A tryptophan on a helix, with a phenylalanine and a proline on nearby strands, marks the binding site on this target, a bacterial 2'-5' RNA ligase. The binder is a nanobody, whose three variable loops are CDR1, CDR2 and CDR3. All structures and verdicts on binding here come from computation, not measurement.

Target sequence: MFSDFLDLDATYPAELRDFREWHKGTPYFGFWAVEVSNPACLNKIEMYQEHLSDELHGGYARQPHITLAPAGLLADNHLPRDSVARQVEQLKKRSFRAFPLQLSGCNSFAVCPYLQIRDPLGNLDHIRECLGSIAEADNASGYTPHVTLGFYNQAYNPADIVEKIAEIRSYDISFMATEIVFAQYETRDVQGPYQVLHRIRLSSPDA

Starting nanobody: QVQLVESGGGLVQPGRSLRLSCAASGYISSFDIMAWYRQAPGKQRELVASILFGSYTNYADSVKGRFTISRDNGKNTVYLQMNSLKPEDTAVYYCNVGFTNYWGQGTQVTVSS

This is the structural model for those sequences.
Amino acid sequence: MFSDFLDLDATYPAELRDFREWHKGTPYFGFWAVEVSNPACLNKIEMYQEHLSDELHGGYARQPHITLAPAGLLADNHLPRDSVARQVEQLKKRSFRAFPLQLSGCNSFAVCPYLQIRDPLGNLDHIRECLGSIAEADNASGYTPHVTLGFYNQAYNPADIVEKIAEIRSYDISFMATEIVFAQYETRDVQGPYQVLHRIRLSSPDA
Amino acid sequence: QVQLVESGGGLVQPGRSLRLSCAASGYISSFDIMAWYRQAPGKQRELVASILFGSYTNYADSVKGRFTISRDNGKNTVYLQMNSLKPEDTAVYYCNVGFTNYWGQGTQVTVSS
């Protein structure tokens, strides 16, 4: 269950600064996502965030979501906004249907704990393949769909984190993905909120 | 303890190539940025290349077209293929998990005739 995480010697604390060397003055980074707005899912996310609050940086403001793919720095010399608009129109033509997902148990990457997403019908991978084709990007590498809870504030022993996660009884919540969004966040704020630029409504199951 | 291990450095003549590797321990998300920095004596550490996911790459202007960053997410390994090496590429090269203060020990690259 935690075998990959337990192979770490310690968690990696995030550095909360403006990474100018990375964004080179470009103020926004764009990405594709499914938002998480189901009230039971939001309550579960908040419960784990509060439970782990001593181990996580305060001020995590990015709204609950499932990242499908990074897109790029939003600038004419990287990812122009007109290119994004064309990609949105191409993705709309695929007419994806709304599909079920499950918010499952807590796990952790080296830099952040997360709630797992189960996708029994494989729709997230299928959408990612389409995005890769549209953007001429390789989205075939390993993908772990998840909802990030925050970023570690210090180096912790992974076994201690697992023990703390285990204090909460795990349970699954089913919900429907009804939209794909293209969103941006400010590159100067590692933990800042995102803004939705485009919404793609998925077809109802009866369509 | 060092959780990032760089390898592949060495002494080479100008115009030659080297391939650096960085093995990361543990569970790194494909959405984590992996990066190579370098530091020459008496200079500040500078970003050389970064990769997000498996294909979103960014390069310093001084290496663009000569260096290629790539990633094997299944093995938590990042590579830097350095072609057409110049004396000004001489530095210690460090692997980094992006947005963290977690660095390897570095590997020396020396380009001289």

Numbering is sequential along each chain, with no antibody scheme. Mutations are always in the nanobody. Each mutant is made from the running best, initially the starting design, and compared with it.

## Mutant 1

Problem: How does D32S/Y56F/F99L change affinity for the target?

Solution: It probably lowers it sharply, and no reliable pose emerges. Originally, Tyr56 in CDR2 lies against target Phe29 and Gly72 and hydrogen-bonds to the Leu73 backbone, while Phe99 in CDR3 meets target Phe19 and Trp22. Losing the former's hydroxyl or the latter's ring could be responsible. Asp32 in CDR1 only grazes the target.

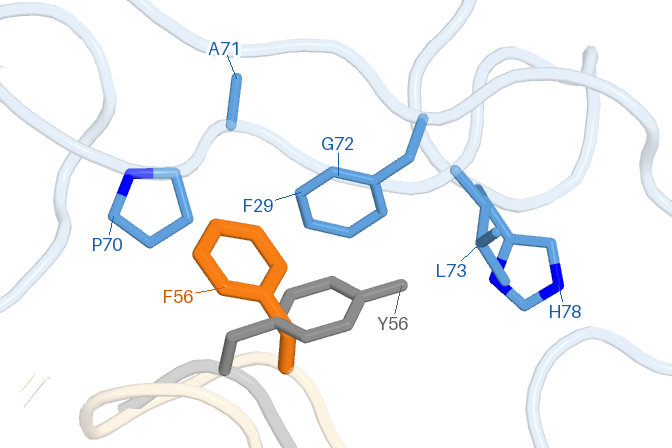
Y56F near target Phe29, Gly72 and Leu73, with the old side chain gray, the new one orange and target residues blue. Only one of the repeated predictions is pictured each time, with dashes for its possible hydrogen bonds; the discussion ignores those that don't recur across predictions.

## Mutant 2

Problem: Is D32P/S55R/V97L an upgrade?

Solution: No, a predicted downgrade. Pro32 settles against target Val111, Arg55 in CDR2 reaches Ala137, and Leu97 in CDR3 keeps valine's contact with Tyr12. But binder Phe31 trades target Thr67, Pro70 and Tyr143 for Tyr12 and Ala110. The rigid proline next door may reshape CDR1.

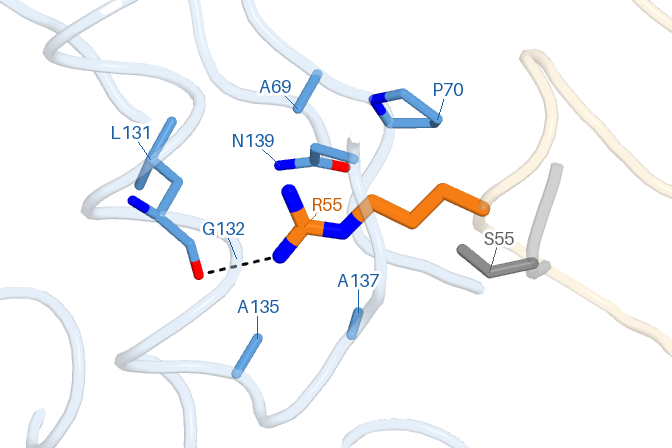
S55R near target Ala135, Ala137 and Asn139.

## Mutant 3

Problem: Hypothetically, would F53L/Y56H/F99L make this binder worse or better?

Solution: Much worse, by prediction, with no dependable pose. Phe53 in CDR2 originally rests on target Ala69, Pro70 and Arg128. Three contacting aromatics shrink together, plausibly leaving too little nonpolar surface covered.

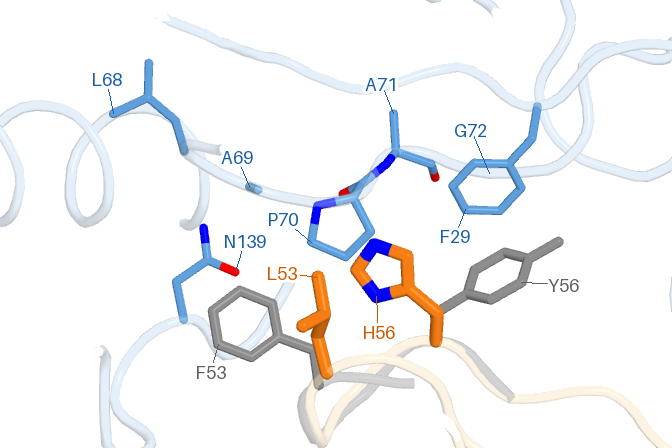
Y56H and F53L overlaid on the earlier pose, near target Phe29 and Pro70.

## Mutant 4

Problem: Is G26N/F99W/Y102R tolerated without loss of affinity?

Solution: No, predicted affinity falls steeply and the pose becomes uncertain. Tryptophan may crowd the space Phe99 fills, while arginine removes the CDR3 ring lying on target Tyr12 and Pro13. Gly26 in CDR1 makes little contact, though its flexibility could matter.

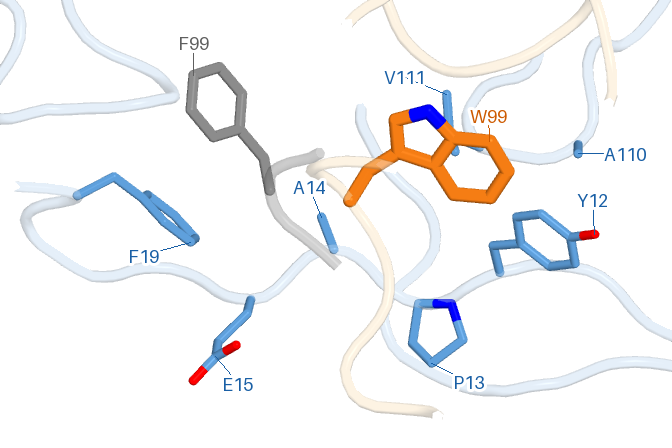
F99W overlaid on the earlier pose, near target Glu15 and Phe19.

## Mutant 5

Problem: How does Y56I change affinity?

Solution: It probably lowers it greatly, leaving no trustworthy pose. Isoleucine offers neither a ring for target Phe29 nor a hydroxyl for the Leu73 backbone. With the surrounding residues as they are, that loss appears costly.

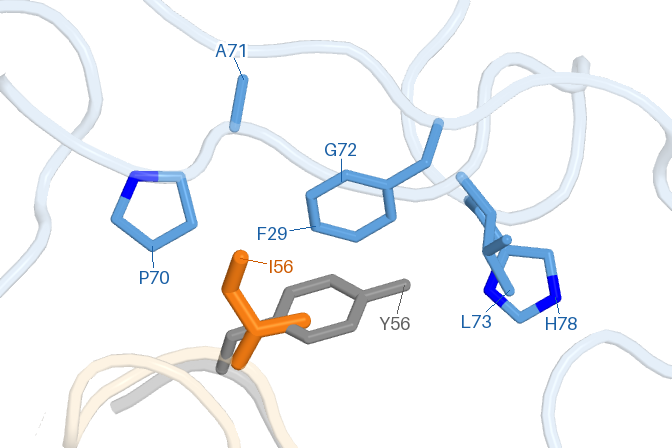
Y56I overlaid on the earlier pose, near target Phe29, Gly72 and Leu73.

## Mutant 6

Problem: Is Y56I/N101H/Y102S an upgrade?

Solution: No, a large predicted downgrade, again without a convincing pose. The CDR3 mutations do not rescue Ile56. Asn101 only brushes target Pro13 and Glu15 to begin with, and serine is probably too small to cover Tyr12 and Pro13 as Tyr102 does.

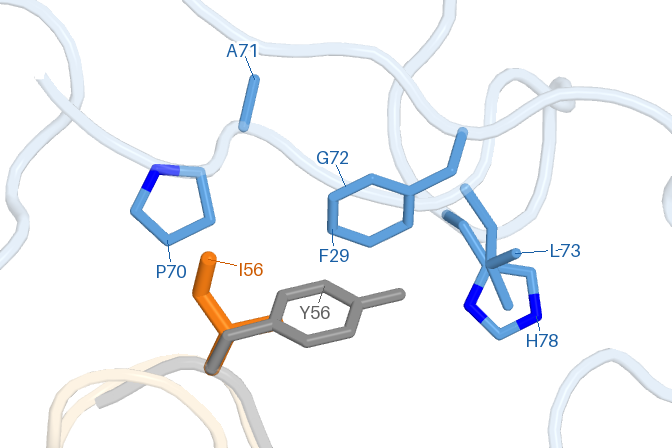
Y56I overlaid on the earlier pose, near target Phe29 and Pro70.

## Mutant 7

Problem: Would S30G/L52F/Y56F make binding worse or better?

Solution: Far worse in the model, which finds no secure placement. Leu52 in CDR2 sits against target Phe29 and Pro70, where a ring may be too bulky. Tyr56 also loses its hydroxyl, and glycine may loosen CDR1, so the cause stays open.

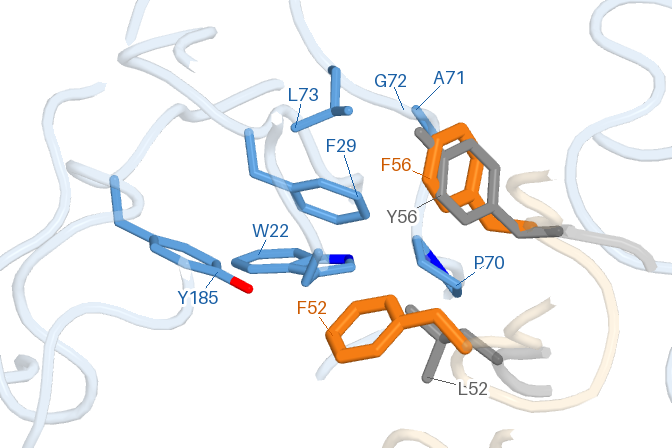
Y56F and L52F near target Trp22, Phe29 and Pro70.

## Mutant 8

Problem: Is S29N/L52I/Y56I tolerated without loss of affinity?

Solution: Yes, and predicted affinity even improves, making this the running best. Asn29 in CDR1 keeps serine's contact with target Phe109, and Ile52 keeps Phe29 and Pro70. Ile56 gives up the Leu73 hydrogen bond but lies against target Phe29, Pro70 and Ala71. Since Y56I fares badly alone, context evidently matters: perhaps the two branched side chains fit this nonpolar patch as a pair.

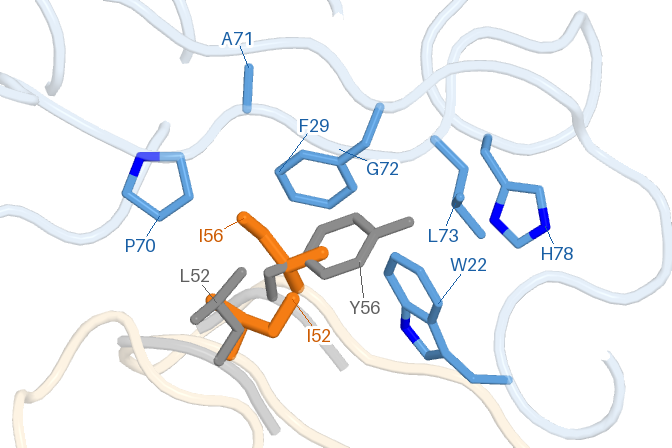
Y56I and L52I near target Phe29, Pro70 and Ala71.

## Mutant 9

Problem: How does D32E change affinity?

Solution: It probably raises it, and Glu32 is carried forward. The side chain grows by one carbon and keeps its charge, yet still only grazes target Val111, so its own contacts do not explain the gain. Elsewhere, binder Gln1 meets target Asp9 and binder Asn101 meets Glu15.

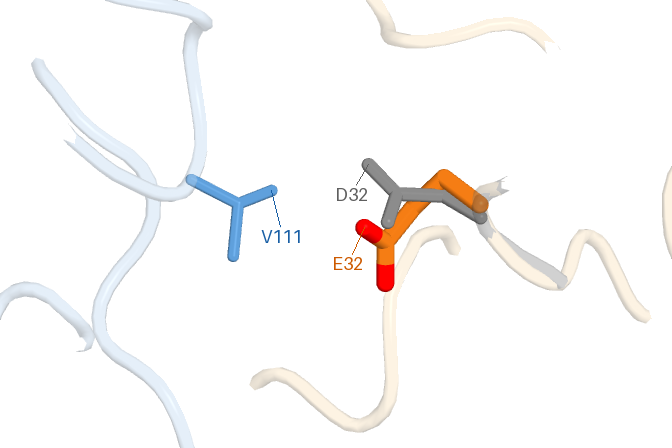
D32E beside target Val111.

## Mutant 10

Problem: Is I52L/S55N/N101K an upgrade?

Solution: No, more of a predicted sidegrade, so the running best stays. Ile52 by now also touches target Trp22, which leucine misses. Asn55 just skims target Ala137 and Asp138. Lys101 keeps the backbone hydrogen bond to Pro13 and the Glu15 contact, and adds Ala14. Gains and losses may cancel.

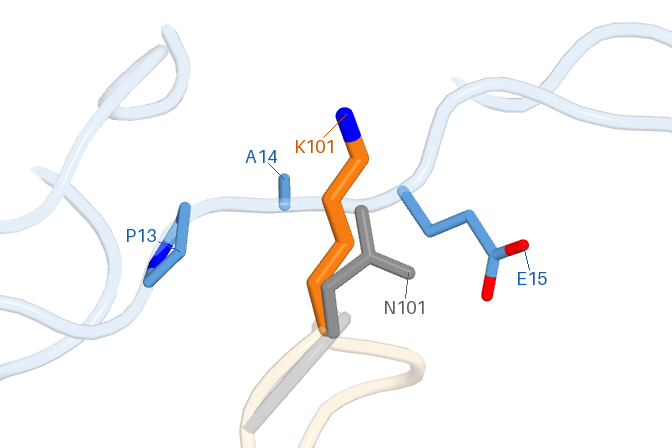
N101K near target Pro13, Ala14 and Glu15.

## Mutant 11

Problem: Would I52L alone make binding worse or better?

Solution: Worse, the model predicts. Leucine retains target Phe29 and Pro70 but again misses Trp22, despite a hydrogen bond gained between binder Asn58 and target Lys24. Isoleucine branches closer to the backbone, which seems to suit this spot. The other mutations in mutant 10 may have offset that cost.

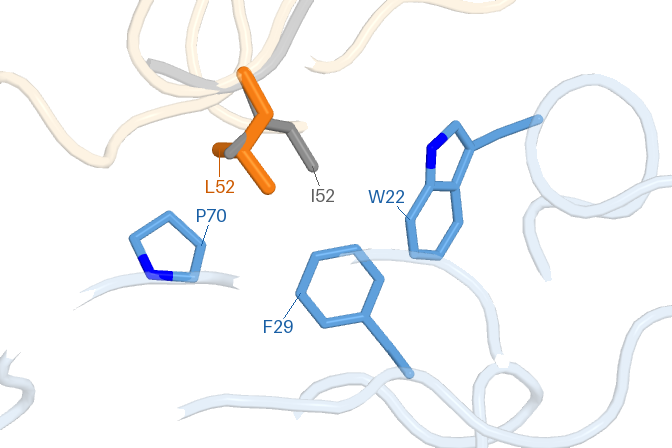
I52L near target Trp22, Phe29 and Pro70.

## Mutant 12

Problem: Is Y27F/F31I/F53V tolerated without loss of affinity?

Solution: No, some predicted affinity is lost. In CDR1, Phe27 keeps the backbone bond to target Ala110 but lacks the hydroxyl that bonds to Tyr114. Ile31 holds Thr67 and Pro70 while losing Leu68, Ala69 and Tyr143. These losses apparently outweigh Val53's new contacts, including target Pro70 and Ile134, and fresh hydrogen bonds from binder Asn29 and Ser30.

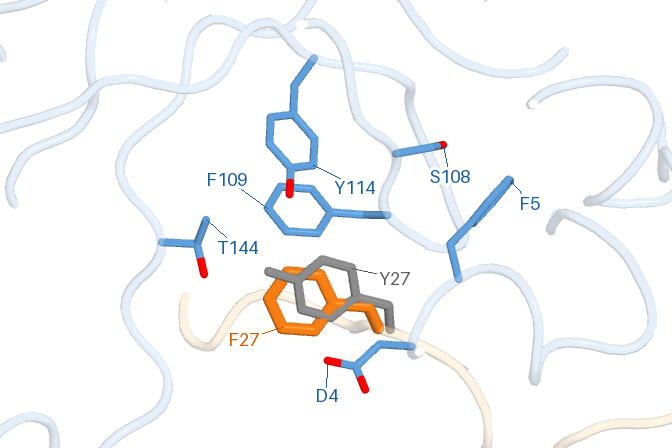
Y27F near target Asp4, Phe109 and Tyr114.

## Mutant 13

Problem: How does G26S/I56Y/F99V change affinity?

Solution: It probably lowers it drastically, and no pose is credible. Valine likely cannot span target Phe19 and Trp22 as Phe99 does. Tyrosine, workable at 56 in the starting design, may fit less well beside Ile52, and Ser26 may stiffen CDR1.

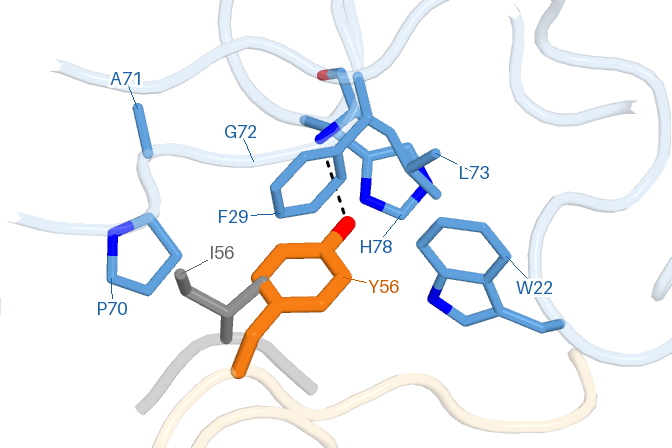
I56Y near target Phe29, Pro70 and Ala71.

## Mutant 14

Problem: Is I56E/V97L/N101W an upgrade?

Solution: No, a severe predicted downgrade. Glu56 keeps only target Gly72, abandoning Phe29, Pro70 and Ala71, and a charge is likely unwelcome on that nonpolar surface. Leu97 still meets target Tyr12, while Trp101 keeps the Pro13 backbone bond but loses Glu15.

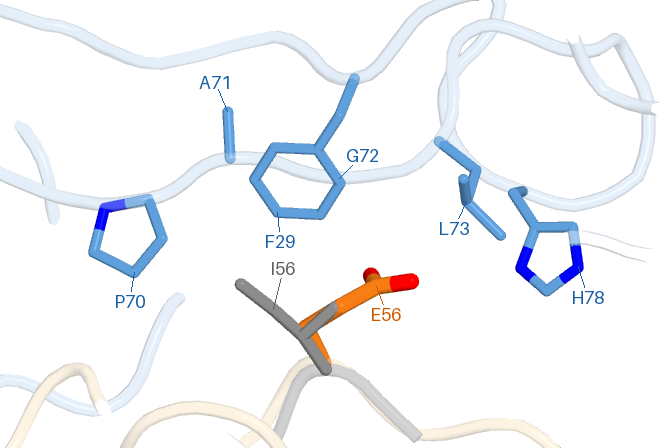
I56E near target Phe29, Pro70 and Gly72.

## Mutant 15

Problem: Would I33S/S50D/F53W make binding worse or better?

Solution: Much worse, as computed, with no settled pose. Ile33 in CDR1 leans on target Trp22, and Ser50 in CDR2 grazes it. A small polar group and a charge probably suit that ring poorly. Tryptophan also adds bulk where Phe53 now touches only target Asn139.

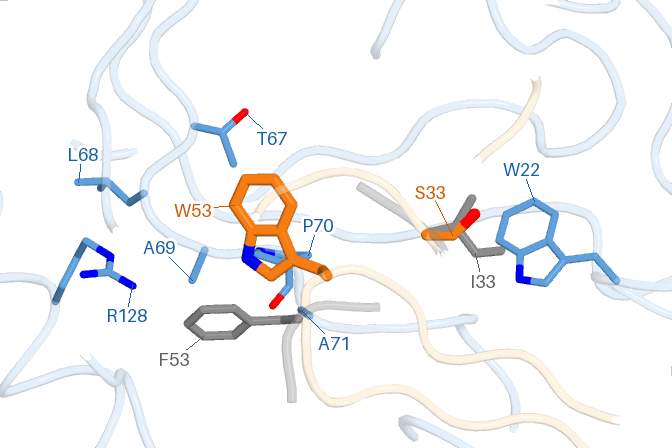
F53W and I33S overlaid on the earlier pose, near target Trp22 and Pro70.

## Mutant 16

Problem: Is N29S/F53W/F99K tolerated without loss of affinity?

Solution: No, predicted affinity drops heavily and the placement is unreliable. Serine at 29 already touches target Phe109 in the starting design, so likelier causes are the bulky Trp53 or the charged Lys99 facing target Phe19 and Trp22.

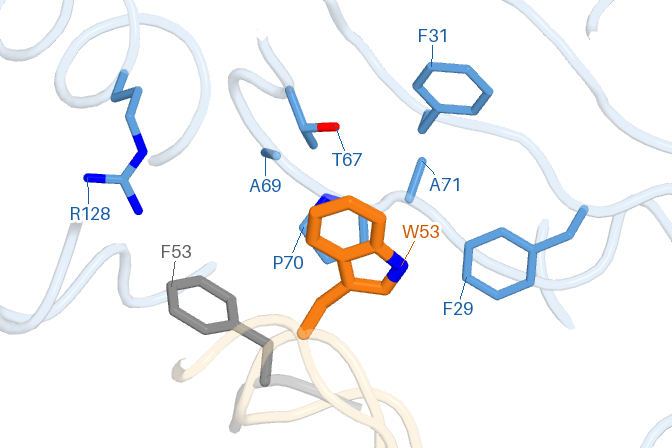
F53W overlaid on the earlier pose, near target Ala69, Pro70 and Arg128.

## Mutant 17

Problem: How does Y27F/F31Y/F99S change affinity?

Solution: It probably lowers it a great deal, with no firm pose. Position 27 loses the hydroxyl that bonds to target Tyr114, while 31 gains one in its close fit along target Thr67 to Pro70. Serine strips away the ring at 99. Any of these could contribute.

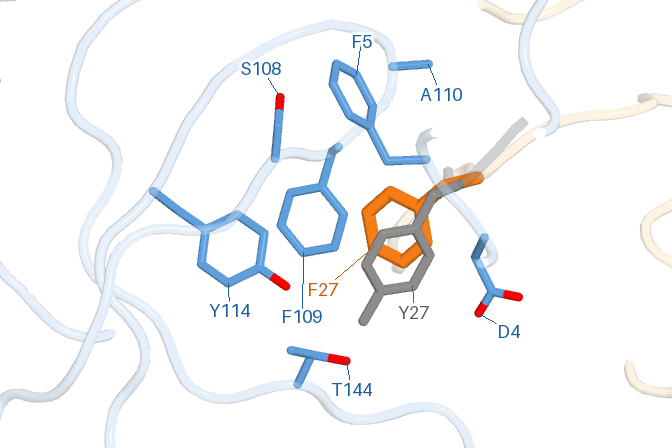
Y27F overlaid on the earlier pose, near target Phe109 and Tyr114.

## Mutant 18

Problem: Is S50G/F53G/N101K an upgrade?

Solution: Yes, a predicted upgrade, and the new running best. Gly50 still just grazes target Trp22, but binder Asn58 now rests on that ring. Gly53 gives up target Asn139 and brushes Asp138. Lys101 preserves the Pro13 bond and brings a positive charge beside Glu15. The glycines may let CDR2 settle closer, though no mutation can be credited alone.

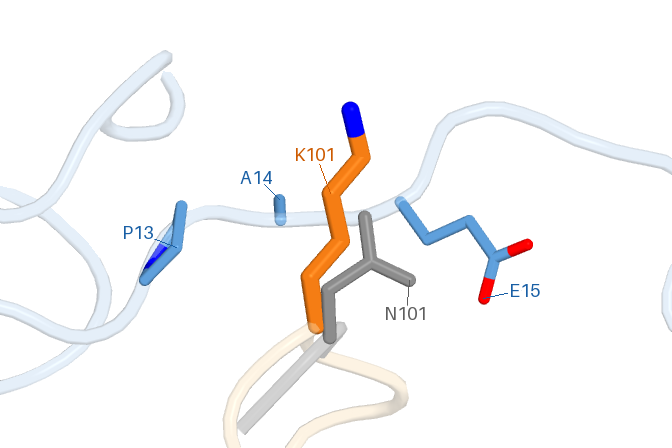
N101K beside target Pro13, Ala14 and Glu15.

## What the target wants

Mutant 18 is the best design overall. It carries S29N/D32E/S50G/L52I/F53G/Y56I/N101K, has a confidently modelled interface and is predicted to bind far better than the start.

Final sequence: QVQLVESGGGLVQPGRSLRLSCAASGYINSFEIMAWYRQAPGKQRELVAGIIGGSITNYADSVKGRFTISRDNGKNTVYLQMNSLKPEDTAVYYCNVGFTKYWGQGTQVTVSS

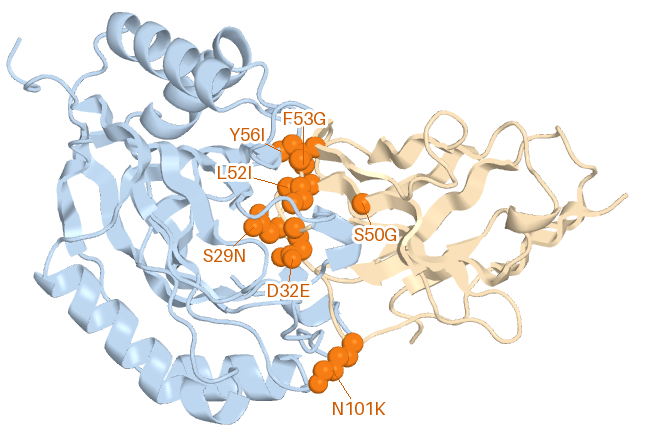
The whole final complex, with the target pale blue, the binder pale orange and side chains that differ from the start as orange spheres.

The predictions favor nonpolar cover for target Trp22, Phe29 and Pro70, supplied by binder Ile33, Ile52 and Ile56, with Ile56 succeeding only alongside other changes. They also favor keeping three aromatics: Tyr27 bonded to target Tyr114, Phe31 along the Thr67 to Pro70 strand, and Phe99 against Phe19 and Trp22. Every mutant replacing Phe99 fares far worse, though none changes it alone.

Around this core, CDR3 makes backbone bonds to target Pro13 and Glu15, and framework Gln3, Tyr37 and Asp61 hold target Tyr12, Glu21 and Lys24, respectively. Glutamate is preferred to aspartate at 32, and glycines at 50 and 53 work in company with Lys101.

The predictions discourage leucine at 52 once Ile56 is present and, less certainly because the mutations come in groups, proline at 32, tryptophan at 53, and charges at 50, 56 or 99 facing the target's nonpolar patch.